# An antibody Fv against a bacterial FlgD/Vpr Ig-like domain, mutation by mutation

The target is the FlgD/Vpr Ig-like domain-containing protein from Bacteria: MEYDLSRSDVVSLTVVDLLGRQVRTLVFATQEPGRYMMVWDARDDAGQNLPSGMYLYRLRTGSSVLIKKMTLLK

The starting antibody Fv, heavy chain then light chain, each numbered sequentially from its first residue: VH: EVKLLESGPGLVQPSQTLSLTCTVSGFSPTFHIDSWVRQPPGKGLEWIAAIVEDVVFGYNSALKSRLSINRDTSKSQVFLKMNSLQTEDTAIYFCTRLDIKSIRKYWGPGTMVTVSS VL: DIQMTQSPPSLSASLGDKVTITCQASQDVSIFLAWYQQKPGKAPRQLIRYISTLALGTPSRFSGSGSGRDFSFSISNVASEDIASYYCLQLSGNGTFGAGTKLEIK

Predicted complex (target, then binder):
């Protein structure tokens, strides 16, 4: 997951599955302007491996929300 | 307290375009996934499409070429458009919403669409 | 899309019976399997998600099991309010419902 910030903002980057479970928080912090790259290790917040399937990255910044689909193959 | 309500044309003719609206009330602005599901009379459920925020998650592959799902966050509405209607598209159309935070799935009562010449 | 083969298409049971419904996926759907109940004239209701997790308000006499491609749904101690159609749904990708199972009470 790559994203650009044009201004300093509170960033929340989470991973959810299609049945509604939020499985991982990747970022929850104030970030300065710049380009960011986050690599998800296919693990939940407890460190457990997640099964293959479709997942969604949810990036929330200030008033903006961006969604990206990803397929986890194992 | 959360209510979903589908609205649509009722009766339409073959080859016309179906436009359905799902209006959601009583829902606080949380992360959610919206979907459309249909059910032909006397038959089973068929998943049609889903949208997450402003991003189309996917369409039923058999229907994809005829479908468009969109939403208007300012009015809390989700739209389904289906081109080139056929009589086999006659069904009750349901909208659903999955609230990610509560992990609750809400359903509208459905709206009947009849495609008949 | 993934095909879901649900059986049987209908069941007739007596009060207090245990009934079992199966779904088989055309490919591995992992844990992304839910079960729905639809009473006549009503919208569907989710009973079970993630194969075996009861949704809020689902009585404990409902259960689910299975893995990968093969899944089962059971009702123990069938009651008159269980007259409904039941559907599996996979959501490992684009959704697919099974064809449904109509449960009738003798």
């Amino acid at each position: 997951m790559e994203y650009d910030l044009s201004r300093s903002d509170v960033v929340s980057l989470t991973v959810v599955d299609l049945l509604g479970r939020q499985v991982r928080t990747l970022v929850f912090a104030t970030q300065e302007p710049g380009r960011y790259m986050m690599v998800w290790d296919a693990r939940d917040d407890a460190g457990q491996n997640l099964p293959s399937g479709m997942y969604l990255y949810r990036l929330r910044t200030g008033s903006s929300v961006l969604i990206k689909k990803m397929t986890l193959l194992k | 307290e959360v209510k979903l309500l589908e609205s649509g044309p009722g009766l339409v003719q073959p080859s016309q375009t179906l436009s359905l609206t799902c209006t959601v009330s009583g829902f606080s602005p949380t992360f959610h996934i919206d979907s459309w599901v249909r059910q032909p009379p006397g038959k089973g459920l068929e998943w049609i499409a889903a949208i997450v925020e402003d991003v189309v998650f996917g369409y039923n592959s058999a229907l994809k070429s005829r479908l468009s799902i969109n939403r208007d966050t300012s009015k809390s509405q989700v739209f389904l458009k289906m081109n080139s209607l056929q009589t086999e598209d006659t069904a009750i159309y349901f909208c659903t919403r999955l609230d990610i935070k509560s992990i609750r799935k809400y359903w509208g009562p459905g709206t009947m669409v009849t495609v008949s010449s | 899309d993934i095909q879901m083969t649900q059986s049987p298409p209908s069941l007739s049971a007596s009060l207090g019976d245990k009934v079992t419904i199966t779904c088989q996926a055309s490919q591995d759907v992992s844990i992304f399997l839910a079960w729905y109940q639809q009473k006549p004239g009503k919208a569907p209701r989710q009973l079970i998600r993630y194969i075996s997790t009861l949704a809020l308000g689902t009585p404990s006499r409902f259960s689910g099991s299975g893995s990968g491609r093969d899944f089962s749904f059971s009702i123990s101690n069938v009651a008159s309010e269980d007259i409904a159609s039941y559907y599996c749904l996979q959501l490992s990708g684009n959704g697919t419902f099974g064809a449904g199972t109509k449960l009738e009470i003798k």

Every structure and every outcome below comes from computation; no binding has been measured in the laboratory.

## 1. Light-chain I31Q

Round 1 changes one residue in CDR-L1. In the template, the starting design, light-chain I31 rests against target P51. The mutation I31Q swaps a greasy side chain for a longer polar one.

Predicted affinity is essentially unchanged, so the template stays. Q31 makes only marginal contact with target L19 and R21, and the packing on P51 is gone. Perhaps a polar side chain is tolerated because this contact was small to begin with.

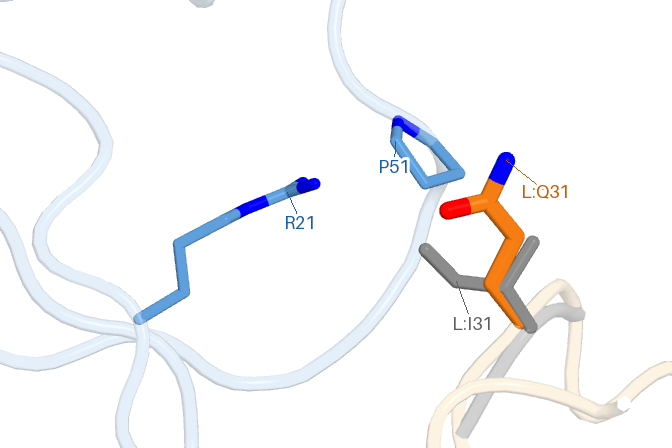
Light-chain I31Q near target R21 and P51, with the old side chain in gray, the new one in orange and target residues in blue. Dashes in these pictures mark polar contacts in a single prediction; the description keeps to bonds found in a majority of the models.

## 2. Heavy-chain F31L + E53I + L98I

Three mutations arrive together, one in each heavy-chain CDR. F31 lies across target V16, R58 and I67; E53 packs against V65 and I67; L98 sits on L19 and G20. F31L removes an aromatic ring, E53I removes a negative charge, and L98I keeps the size but changes the shape.

Predicted affinity is lower, and the template is kept. The model places none of the three new side chains reliably, so their contacts can't be read. Losing the ring and the charge may both hurt, but the trio doesn't show which mutation matters.

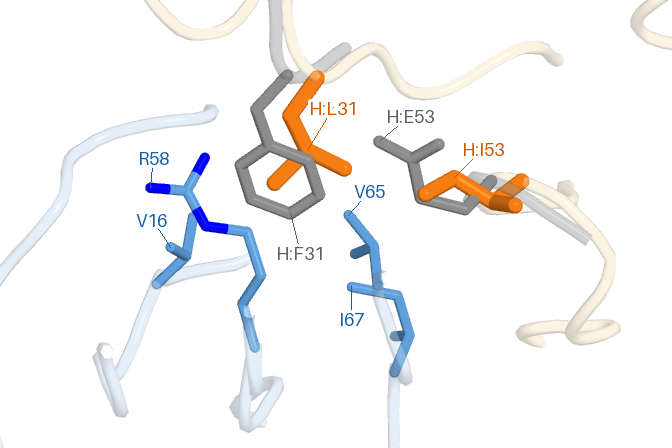
Heavy-chain F31L and E53I near target V16, R58, V65 and I67.

## 3. Heavy-chain V55I

In CDR-H2, V55 packs against target I67. V55I adds a single carbon to a side chain that remains branched and hydrophobic.

The change leaves predicted affinity about where it was, and the template doesn't move. I55 packs on the same I67. The likely reading is that two such similar greasy side chains serve this contact equally well.

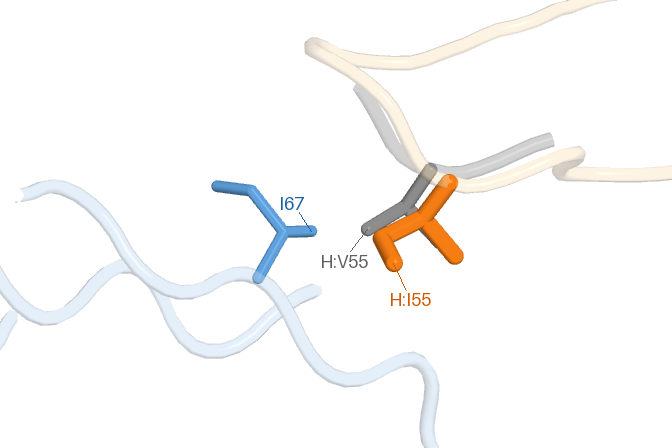
Heavy-chain V55I beside target I67.

## 4. Heavy-chain F31W + V52T + L98V

Again the template is the starting design. F31 touches target V16, R58 and I67, V52 touches L56 and I67, and L98 touches L19 and G20. F31W enlarges the aromatic surface, V52T trades a methyl for a hydroxyl, and L98V shortens a greasy side chain.

Predicted affinity is higher, and all three mutations go into the template. W31 covers the same three target residues as F31 did. T52 keeps I67 but gives up L56, while V98 keeps G20 but gives up L19. Nearby, heavy-chain I100 now reaches V16, I103 reaches R21, and light-chain L91 reaches L18, although heavy-chain F57 no longer packs on M54 or K69. The broad ring of W31 plausibly helps, but the three mutations are not separated.

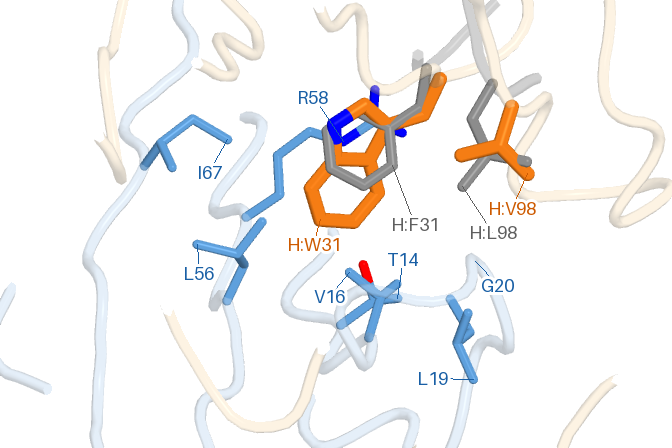
Heavy-chain F31W and L98V near target V16, L19, G20, R58 and I67.

## 5. Light-chain F32Y + L33R + G93N

This round works on the light chain. F32, in CDR-L1, packs among target D17, L19, P51 and Y55. L33 only grazes L19, and G93, in CDR-L3, grazes L18 and M54. The mutations add a hydroxyl, a positive charge and a polar side chain, in that order.

Predicted affinity is lower, and the template holds. Y32 gains a hydrogen bond to target Y55 but loses L19, and light-chain Y50 loses its hydrogen bond to the backbone of R21. One possibility is that the added polarity and charge cost more than the new bond returns; the share of each mutation is unknown.

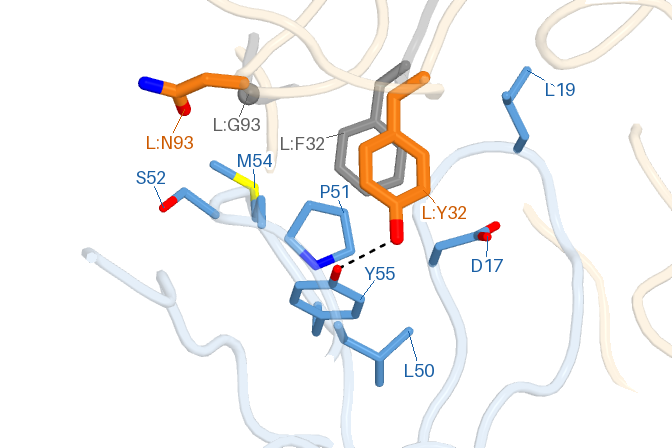
Light-chain F32Y and G93N near target D17, L19, P51, M54 and Y55.

## 6. Light-chain I31N

Round 6 returns to light-chain position 31, where I31 packs on target P51. I31N puts in a polar side chain that is shorter than the Q of round 1.

On its own, this mutation gives a higher predicted affinity and joins the template. N31 makes only slight contact with L19 and P51, so the contacts don't explain the gain. Both polar replacements are at least tolerated here, and the smaller one comes out ahead, though against a different template.

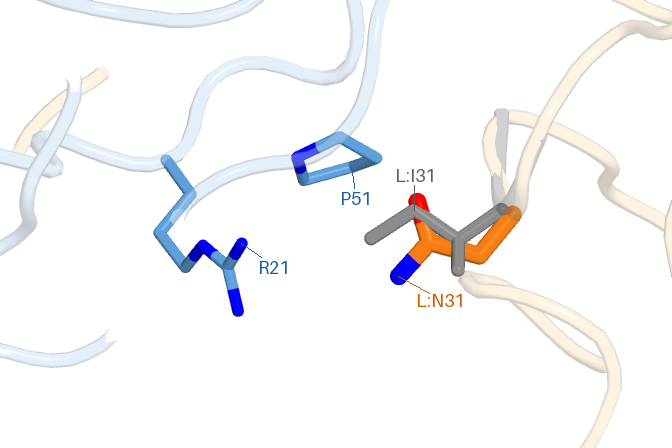
Light-chain I31N near target R21 and P51.

## 7. Heavy-chain T52V + V98I + D99M

In the template, T52 packs on target I67, V98 packs on G20, and D99 just brushes G20. T52V restores the starting residue, V98I adds bulk, and D99M replaces a charge with a long greasy side chain.

Predicted affinity is lower, so none of the three is kept. The contacts are reshuffled: V52 turns to L56, I98 to L19, and F57 regains M54 and K69 while dropping L56. The backbone of K101 even gains a hydrogen bond with the backbone of G20, but E53 loses R58. More contacts evidently don't guarantee a better prediction, and this set doesn't say which mutation is to blame.

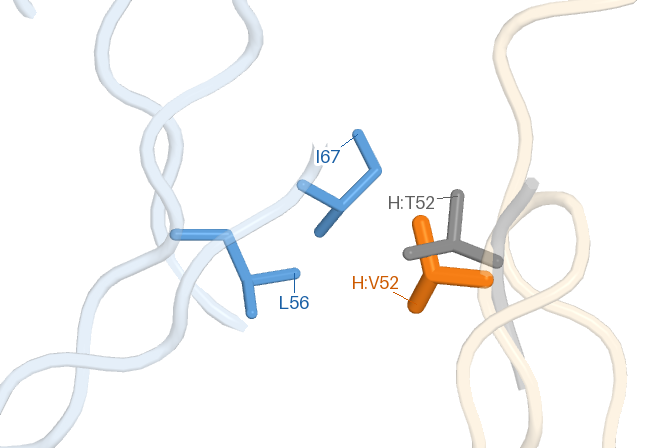
Heavy-chain T52V near target L56 and I67.

## 8. Heavy-chain I33W

I33, in CDR-H1, packs on target L18. I33W is a single mutation to a much larger aromatic side chain, two positions from W31.

Predicted affinity is lower, and I33 remains. W33 touches far more of the target (V16, D17, L18, G20 and L56), but E53 loses R58 and V98 loses G20. A likely reason is size: the large ring system seems to gain its own contacts at its neighbors' expense.

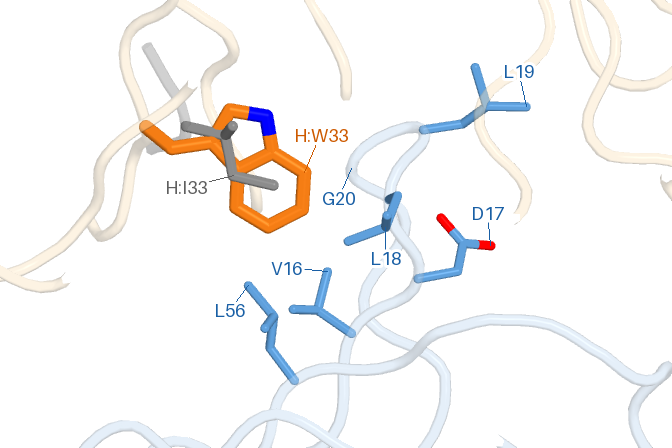
Heavy-chain I33W near target V16, D17, L18, G20 and L56.

## 9. Heavy-chain I100L

At the center of CDR-H3, I100 packs on target V16, G20 and Q22. I100L keeps the size and greasiness and only moves the branch point.

Predicted affinity is far lower, and the template keeps I100. L100 holds on to G20 alone, and E53 also loses R58. Since size and polarity barely change, side-chain shape is the probable cause.

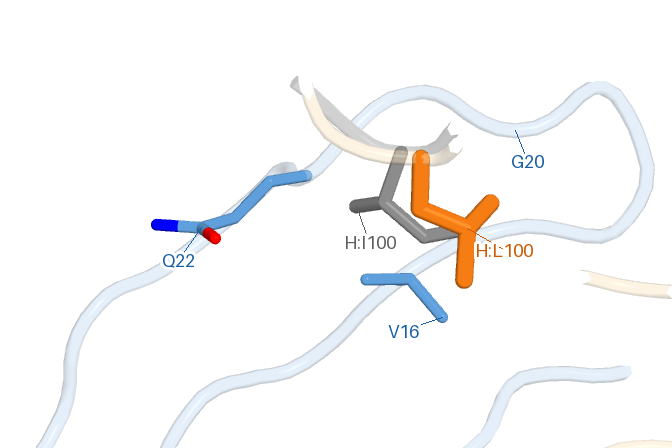
Heavy-chain I100L near target V16, G20 and Q22.

## 10. Heavy-chain F57M + I103L, light-chain N31K

F57, in CDR-H2, packs on target L18 and L56, and its backbone hydrogen-bonds to K69. I103, in CDR-H3, packs on G20 and R21, while light-chain N31 is only lightly engaged with L19 and P51. The mutations remove a ring, reshape a greasy side chain and add a positive charge.

Predicted affinity is far lower, and the template is unchanged. No reliable placement comes out of the model for the new side chains. Loss of the aromatic ring at 57 may contribute, but the three effects can't be told apart.

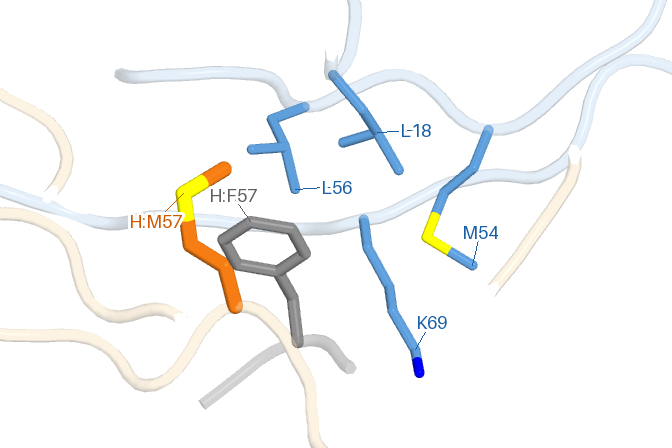
Heavy-chain F57M, laid onto the earlier design's pose, near target L18, M54, L56 and K69.

## 11. Heavy-chain P29G + D99I + I103R

P29, in CDR-H1, has no steady contact with the target. D99 brushes target G20, and I103 packs on G20 and R21. P29G removes a rigid residue, D99I swaps a charge for a greasy side chain, and I103R does roughly the reverse.

Predicted affinity is higher, and the trio enters the template. R103 still packs on G20 and R21, and I99 still only brushes G20. K101 gains a backbone-to-backbone hydrogen bond with G20, while V98 loses its packing there. That new bond may help, but the credit can't be divided among the mutations.

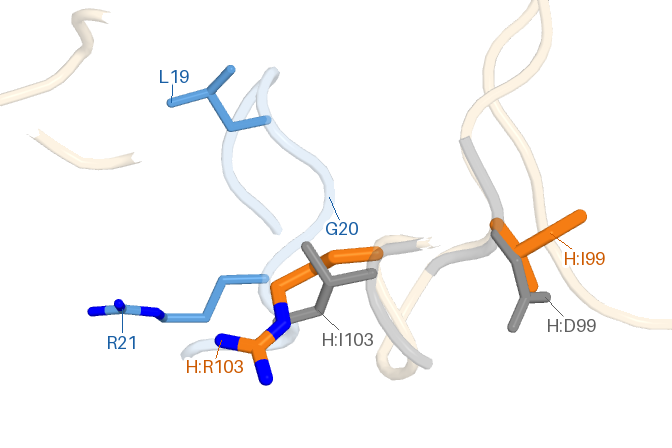
Heavy-chain I103R and D99I near target L19, G20 and R21.

## 12. Heavy-chain D54G + K105E, light-chain I51T

None of these three residues steadily touches the target. D54G removes a negative charge in CDR-H2, K105E reverses a charge in CDR-H3, and I51T makes a CDR-L2 residue more polar.

Predicted affinity barely moves, and the template stays. The new residues don't touch the target either; the one noted shift is that heavy-chain I33 loses L56. Distance from the target probably explains the small net effect.

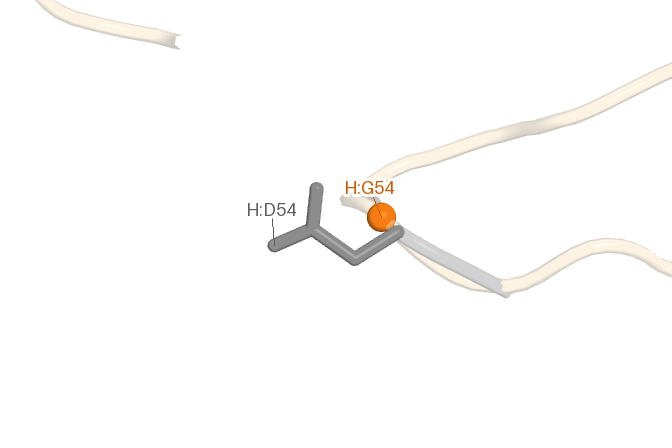
Heavy-chain D54G, with no target residue close enough to be drawn.

## 13. Heavy-chain I100T, light-chain S30L + S92N

I100 packs on target V16 and G20. Light-chain S30 packs on P51, and its side chain hydrogen-bonds to the backbone of S52. S92 pairs with M54, backbone to backbone. The mutations make position 100 more polar, position 30 greasy and position 92 bulkier.

Predicted affinity is far lower, and the template survives intact. The model gives no trustworthy position for any of the new side chains. L30 cannot make the side-chain hydrogen bond that S30 made, which may be part of the loss.

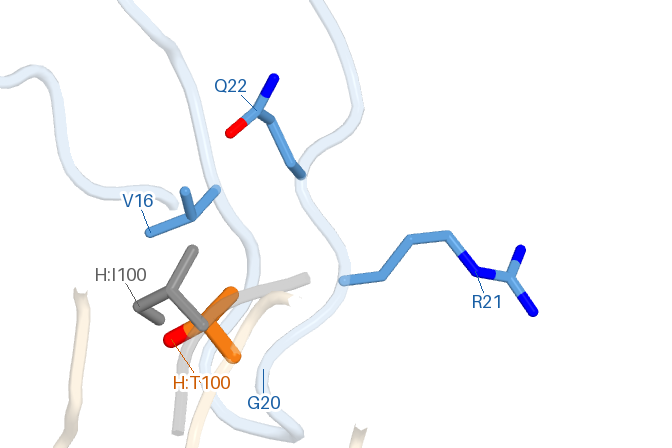
Heavy-chain I100T, laid onto the earlier design's pose, near target V16, G20, R21 and Q22.

## 14. Light-chain I51T

Here I51T is tried alone. I51 has no steady contact with the target.

Predicted affinity is lower, and I51 is retained. T51 doesn't touch the target either, but light-chain L91 loses its packing on L18. The effect is presumably indirect. In round 12 the same mutation came with two others at no net cost, so its companions may have offset it.

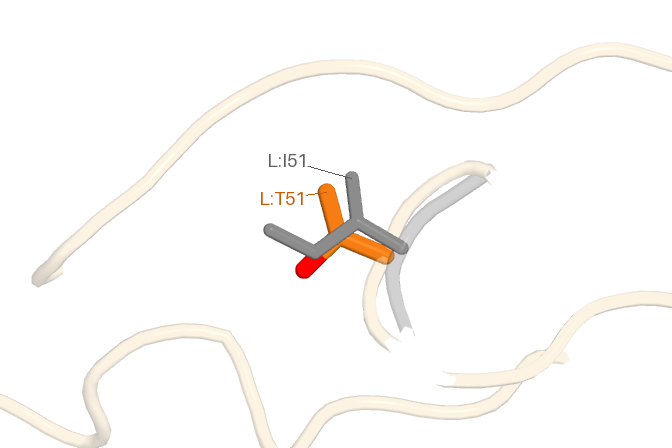
Light-chain I51T, with no target residue close enough to be drawn.

## 15. Heavy-chain V56T + K105E, light-chain I51T

V56, in CDR-H2, joins K105 and I51 as another residue without steady target contact. V56T adds polarity, and the other two mutations repeat round 12.

Predicted affinity is much the same, so the template isn't replaced. None of the new residues meets the target, and light-chain F32 loses L19. As K105E accompanies I51T in both neutral sets, it might compensate for it, but K105E is never tested alone.

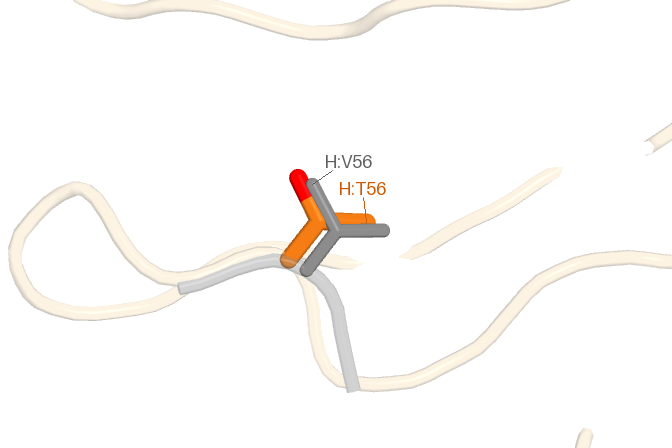
Heavy-chain V56T, with no target residue close enough to be drawn.

## 16. Heavy-chain F57W, light-chain S30P + L33G

F57 packs on target L18 and L56, with its backbone bonded to K69. Light-chain S30 packs on P51 and bonds to the backbone of S52, and L33 grazes L19. F57W enlarges the ring, S30P removes the hydroxyl, and L33G removes the side chain altogether.

Predicted affinity is far lower, and the template stands. The new side chains have no dependable placement. P30 cannot replace the side-chain hydrogen bond of S30, a plausible part of the cost, though the trio hides each share.

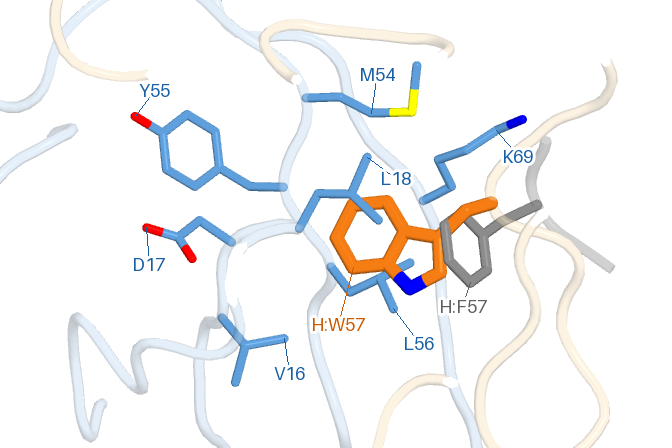
Heavy-chain F57W near target L18, M54, L56 and K69.

## The final design

The best design is the one formed in round 11. It carries heavy-chain P29G, F31W, V52T, L98V, D99I and I103R, plus light-chain I31N, and its predicted affinity is far higher than that of the start.

The final sequence: VH: EVKLLESGPGLVQPSQTLSLTCTVSGFSGTWHIDSWVRQPPGKGLEWIAAITEDVVFGYNSALKSRLSINRDTSKSQVFLKMNSLQTEDTAIYFCTRVIIKSRRKYWGPGTMVTVSS VL: DIQMTQSPPSLSASLGDKVTITCQASQDVSNFLAWYQQKPGKAPRQLIRYISTLALGTPSRFSGSGSGRDFSFSISNVASEDIASYYCLQLSGNGTFGAGTKLEIK

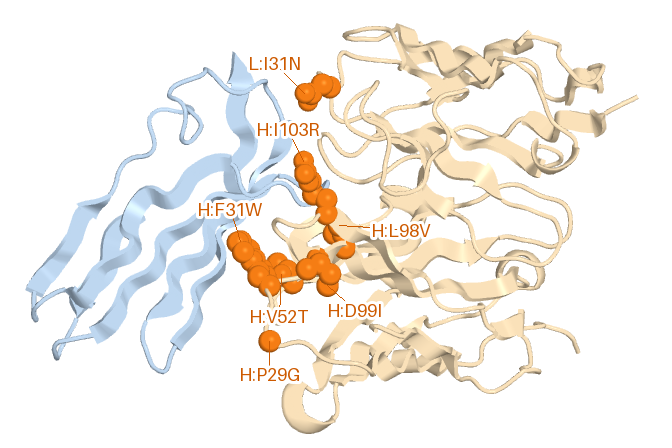
The whole final complex, target in pale blue and binder in pale orange, with side chains that differ from the start as orange spheres.

## What this target wants from a binder

The predictions favor a greasy heavy-chain surface over target V16, L18, L56 and I67. Position 31 seems to want a large aromatic: W came in with a winning set, L with a losing one. That doesn't extend to position 33, where W alone does worse than I. Position 55 accepts V or I. Position 57 is best left as F, since M and W both appear only in sets that fare far worse. Position 100 wants I specifically; L alone is very costly, and T fails in company.

Charge and hydrogen bonds complete the picture. Heavy-chain E53 forms a modelled salt bridge with target R58, and its one replacement, I, sits in a losing set. R103 is favored beside G20 and R21, but only as part of a trio. On the light chain, Y50, never varied here, hydrogen-bonds to D17 and to the backbone of R21. S30 looks worth keeping small and polar, F32 aromatic and without an added hydroxyl, and position 31 polar and short, with N the best supported.

What to avoid, on these predictions, is bulk that displaces neighboring contacts, reshaping of the CDR-H3 center, and the assumption that a residue away from the target is free to change: light-chain I51T alone lowers predicted affinity.